Target, a HIT family protein from Bacillales: MQLEKASEKGVPLEGAGIIIPKIHRETIFDVTQEEWVATYDLLQAVKQHLDKLYEPDGYNLGWNCGEVAGQHIPHAHFHVLPRYEDELLAGKGIRYLFKGEQNKRTFRNTHNL

Starting design, a minibinder of 72 residues: MIVEFEVTTSKGKKRKIRVEVDEKQAKLIKALQEYEKKKPGGPQPVILNAGITEEEEDEFLREVLEAIKEDQ

In silico complex, binder last:
């Protein structure tokens, strides 16, 4: 009988989360140097705790800045994405989906309306 | 479990946002919030590591933005 709810173990990007500013900043380009230093310090603590709780094999770190980059809500959020050697996509990095030939620019802004 | 986050509006008013997370996430968030209290300073990022879906993340961020801008 397999009635167990999907546990957190084994889900894609297990342990993923975000770090956000306490004051409204639309993107990382709007944070101050002091805010960035505080973010750097917090990231170290986040990594220490994630290493202990999830034992990831690596990390992807980043921001989506602007709607075209997938920022749906205009408040800066720093993605911290643990990665695992046993993922199907292990070894694929941030550029993986974007650098395929299917993602060629079309140059259709004003000419194709 | 319920975890609370505090944000500051553009006019300086403090607002609280409540998020339901699982027990493992709550332990992580509480530990990071304790870490933040030990290193006081000027404006700092809110400590949140929720491990949530894209839809849940968008909903949380929408709440944050609305709370920050509610008095505008």
């Amino acid at each position: 009988m397999q009635l167990e709810k999907a546990s957190e173990k084994g889900v894609p990007l297990e342990g993923a989360g975000i770090i956000i500013p306490k004051i409204h900043r639309e993107t990382i380009f709007d944070v101050t140097q002091e805010e960035w230093v505080a973010t750097y310090d917090l990231l170290q603590a986040v990594k220490q705790h994630l290493d202990k709780l999830y034992e990831p094999d690596g990390y992807n770190l980043g921001w989506n800045c602007g709607e075209v980059a997938g920022q749906h809500i205009p408040h800066a959020h720093f993605h911290v994405l643990p990665r695992y050697e046993d993922e199907l996509l292990a070894g694929k990095g941030i550029r993986y989906l974007f650098k395929g030939e299917q993602n060629k620019r079309t140059f259709r802004n004003t000419h194709n309306l | 479990m319920i975890v609370e986050f505090e944000v500051t509006t553009s006019k300086g008013k403090k607002r609280k946002i409540r998020v339901e997370v699982d027990e493992k996430q709550a332990k992580l968030i509480k530990a990071l919030q304790e870490y933040e209290k030990k290193k006081p300073g000027g404006p700092q990022p809110v400590i949140l590591n929720a491990g949530i879906t894209e839809e849940e993340e968008d909903e949380f961020l929408r709440e944050v933005l609305e709370a920050i801008k509610e008095d505008q």

The site has three main parts: a target helix bearing Leu42, Ala45, His49 and Leu53, a hydrophobic strand around Ile18 and Ile20 that leads into Lys22, and a loop containing His72 and Ile73. The binder's first helix lies against the target helix, while its second covers the strand and loop. Its third strand runs near target Lys22.

All structures and effects here are computed, with each outcome decided by a prediction of the complex and none by experiment. Each trial mutates the template, meaning the best design so far, and is compared with it.

## Trial 1: V46A

Val46, in the binder's third strand, grazes target Ile19. Shortening it to alanine is predicted to be harmless, and the template stays. Ala46 makes only faint contact with target Ile18, Ile19 and Ile20, and binder Lys69 leaves target His24. In this pose, the valine apparently has little packing to lose.

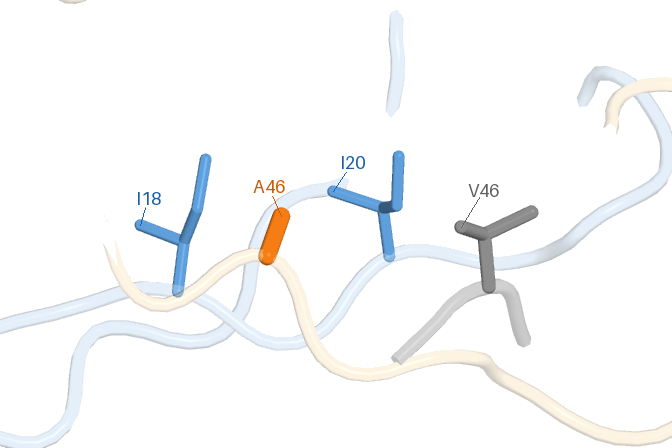
V46A is shown with the old binder laid onto the new pose, the old side chain gray, the new one orange and target Ile18 and Ile20 blue. Here and below, any dashes link polar atoms that lie close in one sampled model; some don't hold up in repeat predictions, and the text doesn't count them.

## Trial 2: Y35P

Proline replaces Tyr35, which rests against target Leu42 and Ala45 from the binder's first helix. Computed binding is about the same, and the mutation is not kept. Pro35 has no stable target contact, and binder Glu36 loses its salt bridge to target Lys22. Since proline also tends to disrupt helices, the tolerance is surprising. New packing of binder Leu32 on target His49 and binder Leu48 on target Gly17 may compensate.

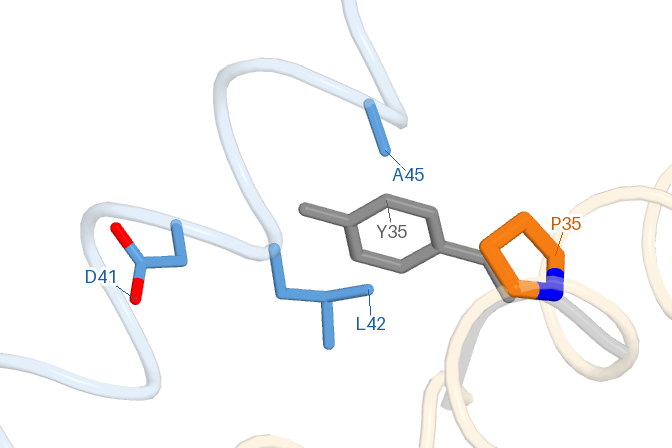
Y35P is shown beside target Asp41, Leu42 and Ala45.

## Trial 3: E54L

Glu54, in the binder's second helix, brushes target His72 and is changed to leucine. Predicted binding holds level, so the template stands. Leu54 finds no lasting partner, which suggests that the added hydrophobic surface goes unused.

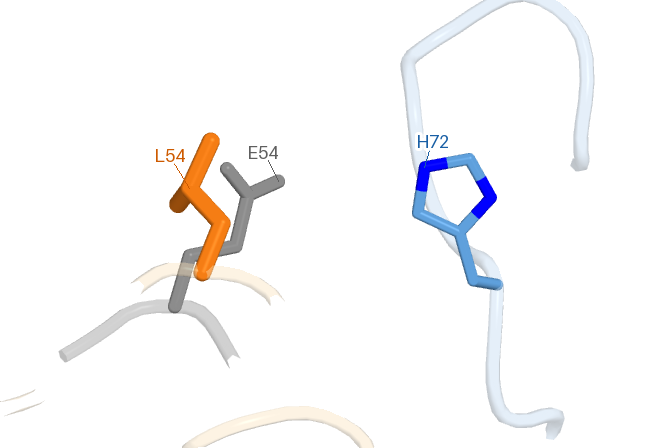
E54L is shown near target His72.

## Trial 4: P45E

Pro45, in the binder's third strand, lightly touches target Leu42. Glutamate here is predicted to be neutral and is not adopted. Glu45 only skims target Lys22, so the opposite charges seem not to form a useful pair.

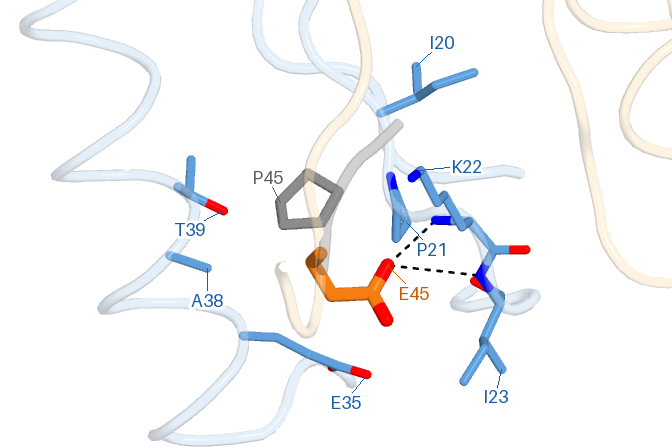
P45E is shown with nearby target residues, including Ile20, Lys22 and Ala38.

## Trial 5: P45V

The same binder proline, at the edge of target Leu42, now becomes valine. Computed binding again hardly moves, and proline stays. Val45 forms a backbone hydrogen bond with target Ile20. Unlike proline, valine has a backbone NH and suits strands, but the new bond brings no clear net gain.

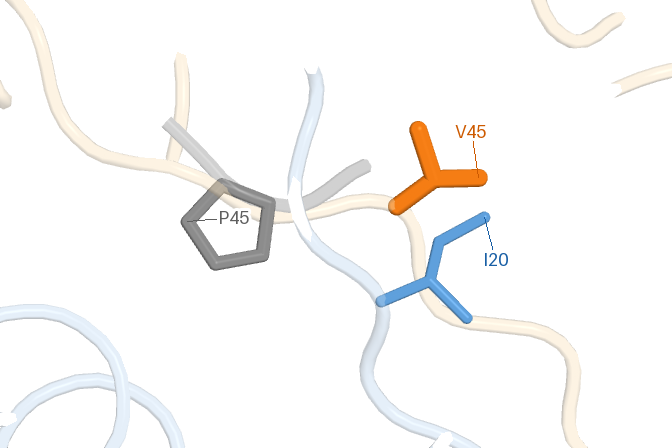
P45V is shown beside target Ile20, with the old binder laid onto the new pose.

## Trial 6: P43A

Alanine replaces Pro43, which begins the binder's third strand and has marginal contact with target Glu35. Predicted binding is stronger, and this design becomes the template. Ala43 settles against target Ala38 and Thr39. Binder Gly41 gains a backbone hydrogen bond to target Lys22, and binder Leu32 and Glu36 pick up target His49 and Leu42, respectively, though binder Lys69 leaves target His24. Removing the proline ring probably lets the backbone fit more closely, with a methyl group small enough to tuck against the target helix.

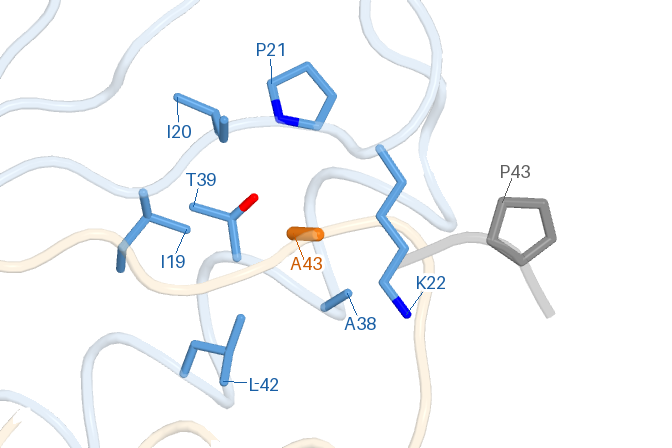
P43A is shown with the old binder laid onto the new pose, among target residues including Lys22, Ala38 and Thr39.

## Trial 7: D58L

Asp58, in the binder's second helix, hydrogen bonds to target His72 and packs against both it and Ile73. Changing it to leucine is predicted to impair binding, so aspartate stays. Leu58 scarcely reaches either residue, and binder Glu54 and Ile47 lose their packing on target His72 and Val46, respectively. The likely cost is the hydrogen bond, which a hydrocarbon side chain cannot make.

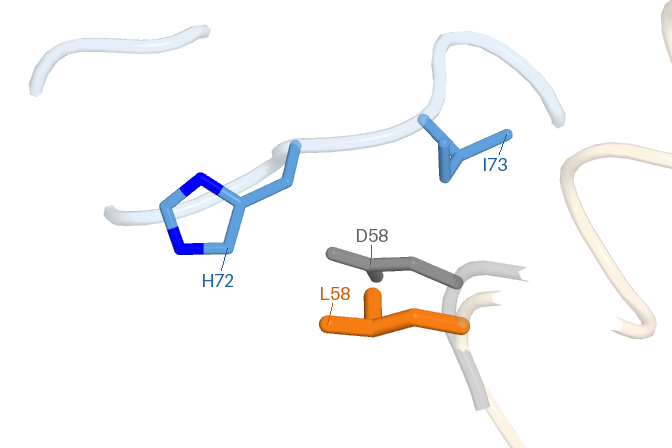
D58L is shown with target His72 and Ile73.

## Trial 8: E56R

Glu56, in the binder's second helix, lies against target Leu3, close to the like charge of target Glu4. Reversing its charge with arginine leaves predicted binding about the same, and the template is unchanged. Arg56 holds no steady contact, so any relief from repulsion may be offset by lost packing.

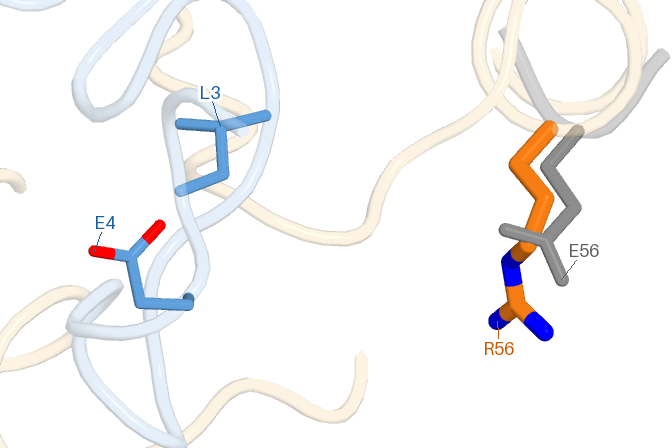
E56R is shown near target Leu3 and Glu4.

## Trial 9: L28Y

Tyrosine replaces Leu28, which meets target His49 and Leu53 from the binder's first helix. Computed binding goes down, and leucine is retained. Tyr28 keeps both partners and adds target Leu50, while binder Ile47 leaves target Val46. The larger ring with its polar hydroxyl may fit this mostly hydrophobic patch less well, despite touching more of it.

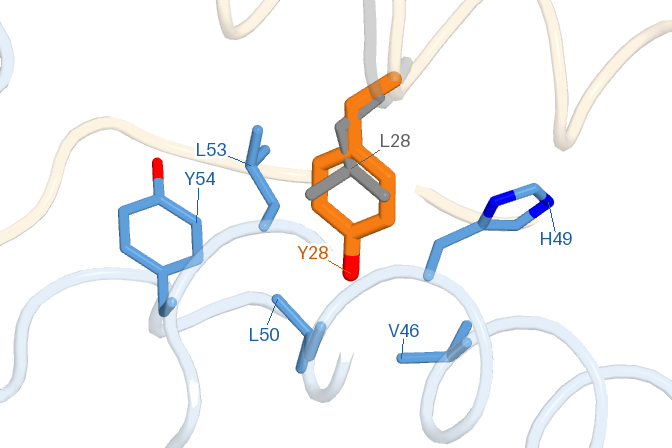
L28Y is shown against target residues including His49, Leu50 and Leu53.

## Trial 10: Y35M

Binder Tyr35, which covers target Leu42 and Ala45, now becomes methionine. The mutation is predicted to be harmful and is dropped. Met35 keeps only Ala45. Losing Leu42 cannot be the whole explanation, because proline lost both contacts without penalty. That trial used the earlier template, so the value of the ring may depend on the surrounding pose.

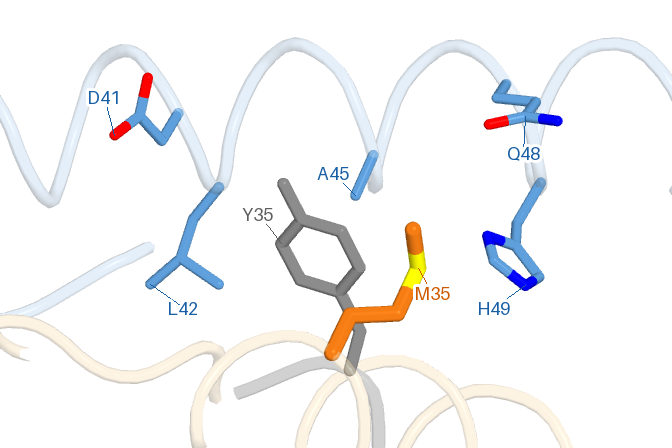
Y35M is shown with target residues including Leu42, Ala45 and His49.

## Trial 11: G51V

Gly51, in a binder loop, sits just within reach of target Ala6 and Val11. With valine in its place, predicted binding is weaker, so glycine stays. Val51 does pack against target Val11, and that contact does not explain the decline. Perhaps the loop needs backbone angles that a branched residue adopts poorly.

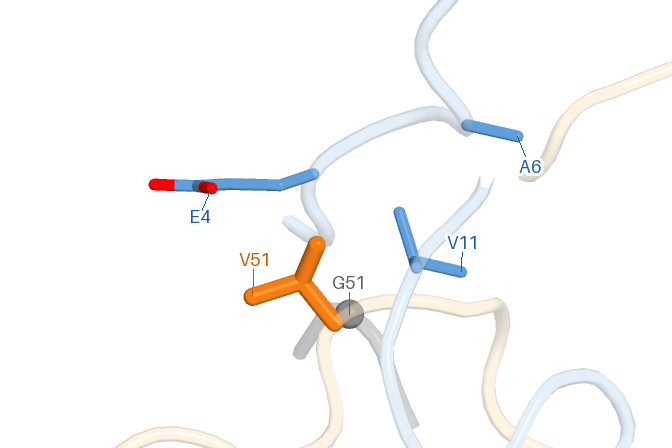
G51V is shown near target Glu4, Ala6 and Val11.

## Trial 12: R62F

Phenylalanine replaces Arg62, which leans on target Ile73 from the binder's second helix. This is predicted to impair binding and is not kept. Phe62 still meets Ile73, leaving the cause unclear. A flexible chain with a charged tip may suit this position better than a rigid ring.

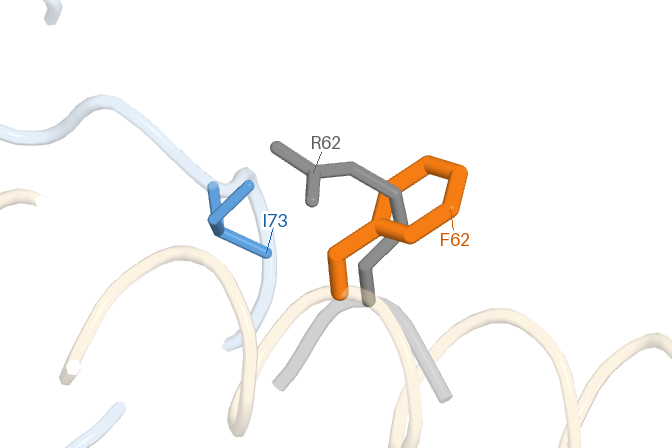
R62F is shown beside target Ile73.

## Trial 13: E57S

In the current template, Glu57 of the binder's second helix grazes target Ile18, His77 and His79. Computed binding goes down when it becomes serine, so glutamate remains. Ser57 has no stable partner, and binder Glu54 loses its packing on target His72. Glutamate's reach and charge may matter near these histidines, and serine is also less favorable in a helix.

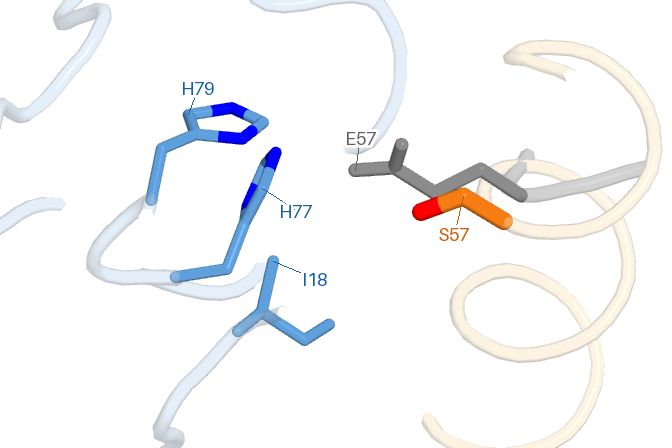
E57S is shown with target Ile18, His77 and His79.

## Trial 14: E63K

Glu63, in the binder's second helix, rests on target Met1. A change to lysine is predicted to be harmless, and the template stays. Lys63 makes no persistent target contact, suggesting that the contact with Met1 contributes little.

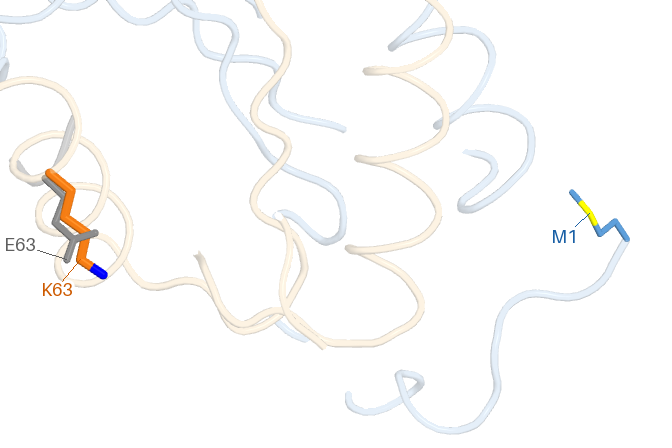
E63K is shown near target Met1.

## Trial 15: D22Q

Glutamine replaces Asp22, a binder loop residue that hydrogen bonds to target Ser7. Predicted binding is essentially unchanged, and the mutation is set aside. Gln22 only brushes target Lys5 and Ser7. The lost bond is peripheral, where water can probably substitute for it.

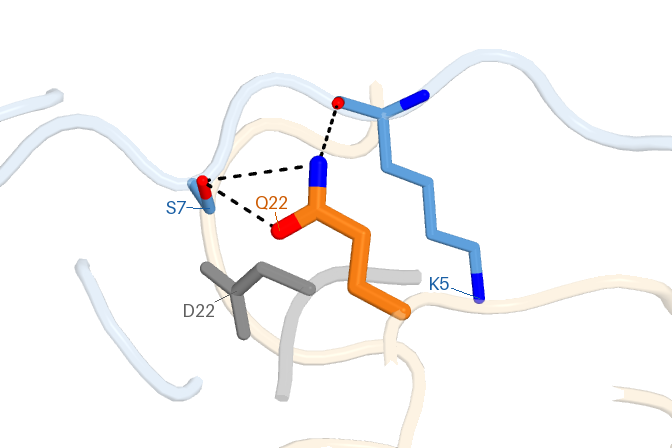
D22Q is shown with target Lys5 and Ser7.

## Trial 16: E63D

Binder Glu63, against target Met1, is now shortened to aspartate. Computed binding stays level, and the template stands. Asp63 lets go of Met1 as lysine did, so neither this contact nor the sign of the charge seems important. Binder Ile47 also leaves target Val46, a reason not to blame that recurring loss for the declines in other trials.

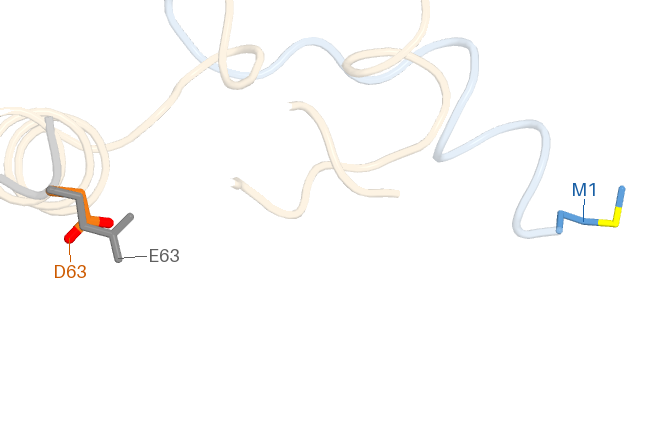
E63D is shown near target Met1.

## Trial 17: Q44L

Gln44, in the binder's third strand, shares a backbone hydrogen bond with target Ile20 and packs against it and target Lys22. With leucine here, predicted binding is weaker, and glutamine is retained. Leu44 preserves the bond and the Lys22 contact but stops packing on Ile20. Unbranched glutamine may simply lie along this surface better, even though leucine is more hydrophobic.

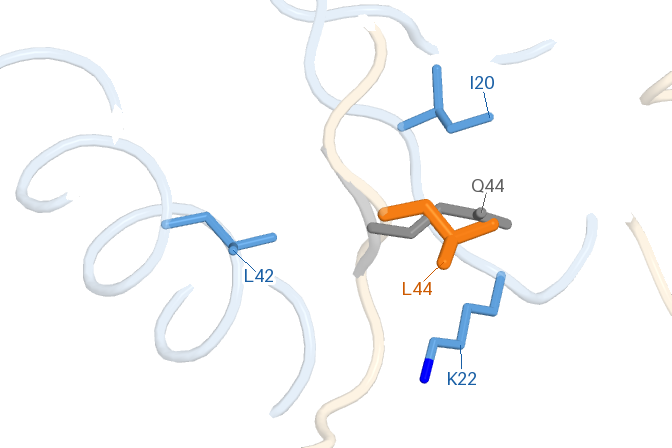
Q44L is shown with target Ile20, Lys22 and Leu42.

## Trial 18: A31V

Ala31, in the binder's first helix, lightly touches target His49 and is enlarged to valine. This is predicted to be harmful, so alanine stays. Val31 now packs against His49, but its branched side chain may crowd the two helices or be less comfortable in a helical backbone.

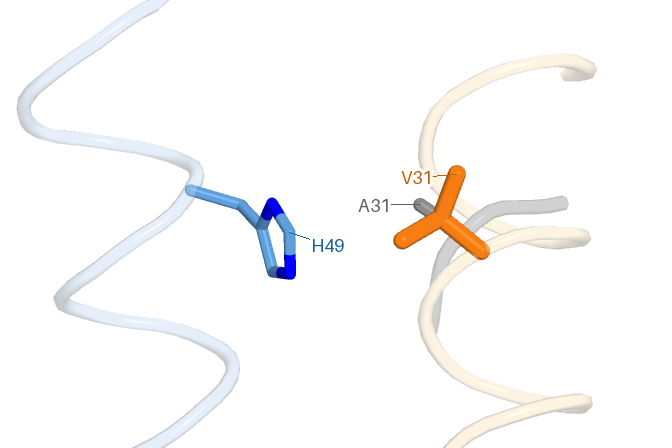
A31V is shown beside target His49.

## Trial 19: V46I

In the current template, binder Val46 shares a backbone hydrogen bond with target Ile18 and packs against target Ile18 and Ile20. Isoleucine adds one carbon. Predicted binding is far stronger, and the mutation is kept. Ile46 has the same partners, so it plausibly fills the hydrophobic space beside them more completely. Elsewhere, binder Thr8, Lys27 and Leu48 gain contacts with target Lys22, Leu53 and Gly17, respectively, while the losses include the salt bridge from binder Lys39 to target Asp41. A wider adjustment of the pose may therefore contribute.

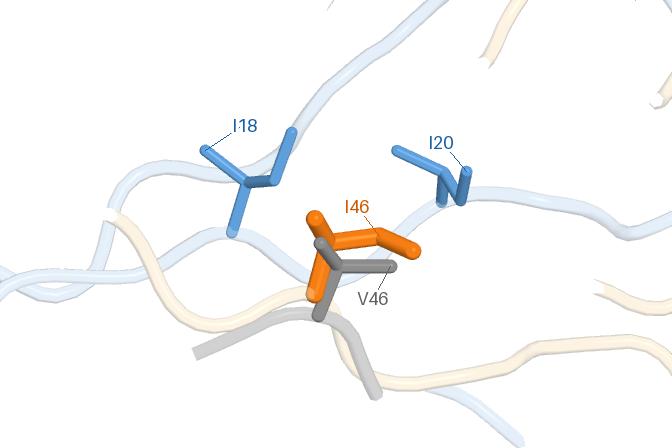
V46I is shown with target Ile18 and Ile20.

## What the target wants

The best design carries P43A and V46I and has a confidently modelled interface, with predicted binding far stronger than at the start: MIVEFEVTTSKGKKRKIRVEVDEKQAKLIKALQEYEKKKPGGAQPIILNAGITEEEEDEFLREVLEAIKEDQ

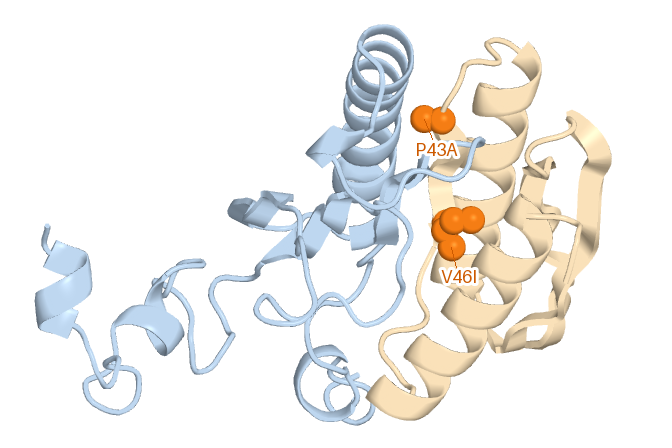
The final complex is shown with the target pale blue, the binder pale orange and the side chains changed by P43A and V46I as orange spheres.

The predictions favor a binder strand that, with its flanking loops, pairs backbone to backbone with target Ala16, Ile18, Ile20 and Lys22. Along it, they prefer a small alanine at position 43 against target Ala38, glutamine over leucine at 44, and isoleucine at 46 against target Ile18 and Ile20. The large gain from isoleucine is seen with Ala43 already present and may depend on it.

The binder's helices support this strand. In the first, the predictions favor Leu28 and a small Ala31 by target His49, and tyrosine over methionine at 35 by target Leu42. In the second, they favor acidic Glu57 and Asp58 near the target's histidines, with Asp58 bonding to His72, and Arg62 against target Ile73.

Binder positions 22, 45, 54, 56 and 63 tolerate the mutations tried, without gain. The changes to avoid are added bulk at 28, 31 or the loop glycine at 51, a short serine at 57, and hydrophobic replacements at 44, 58 and 62. Extra hydrophobic bulk is predicted to help only at 46, where it modestly extends an existing fit to the target strand.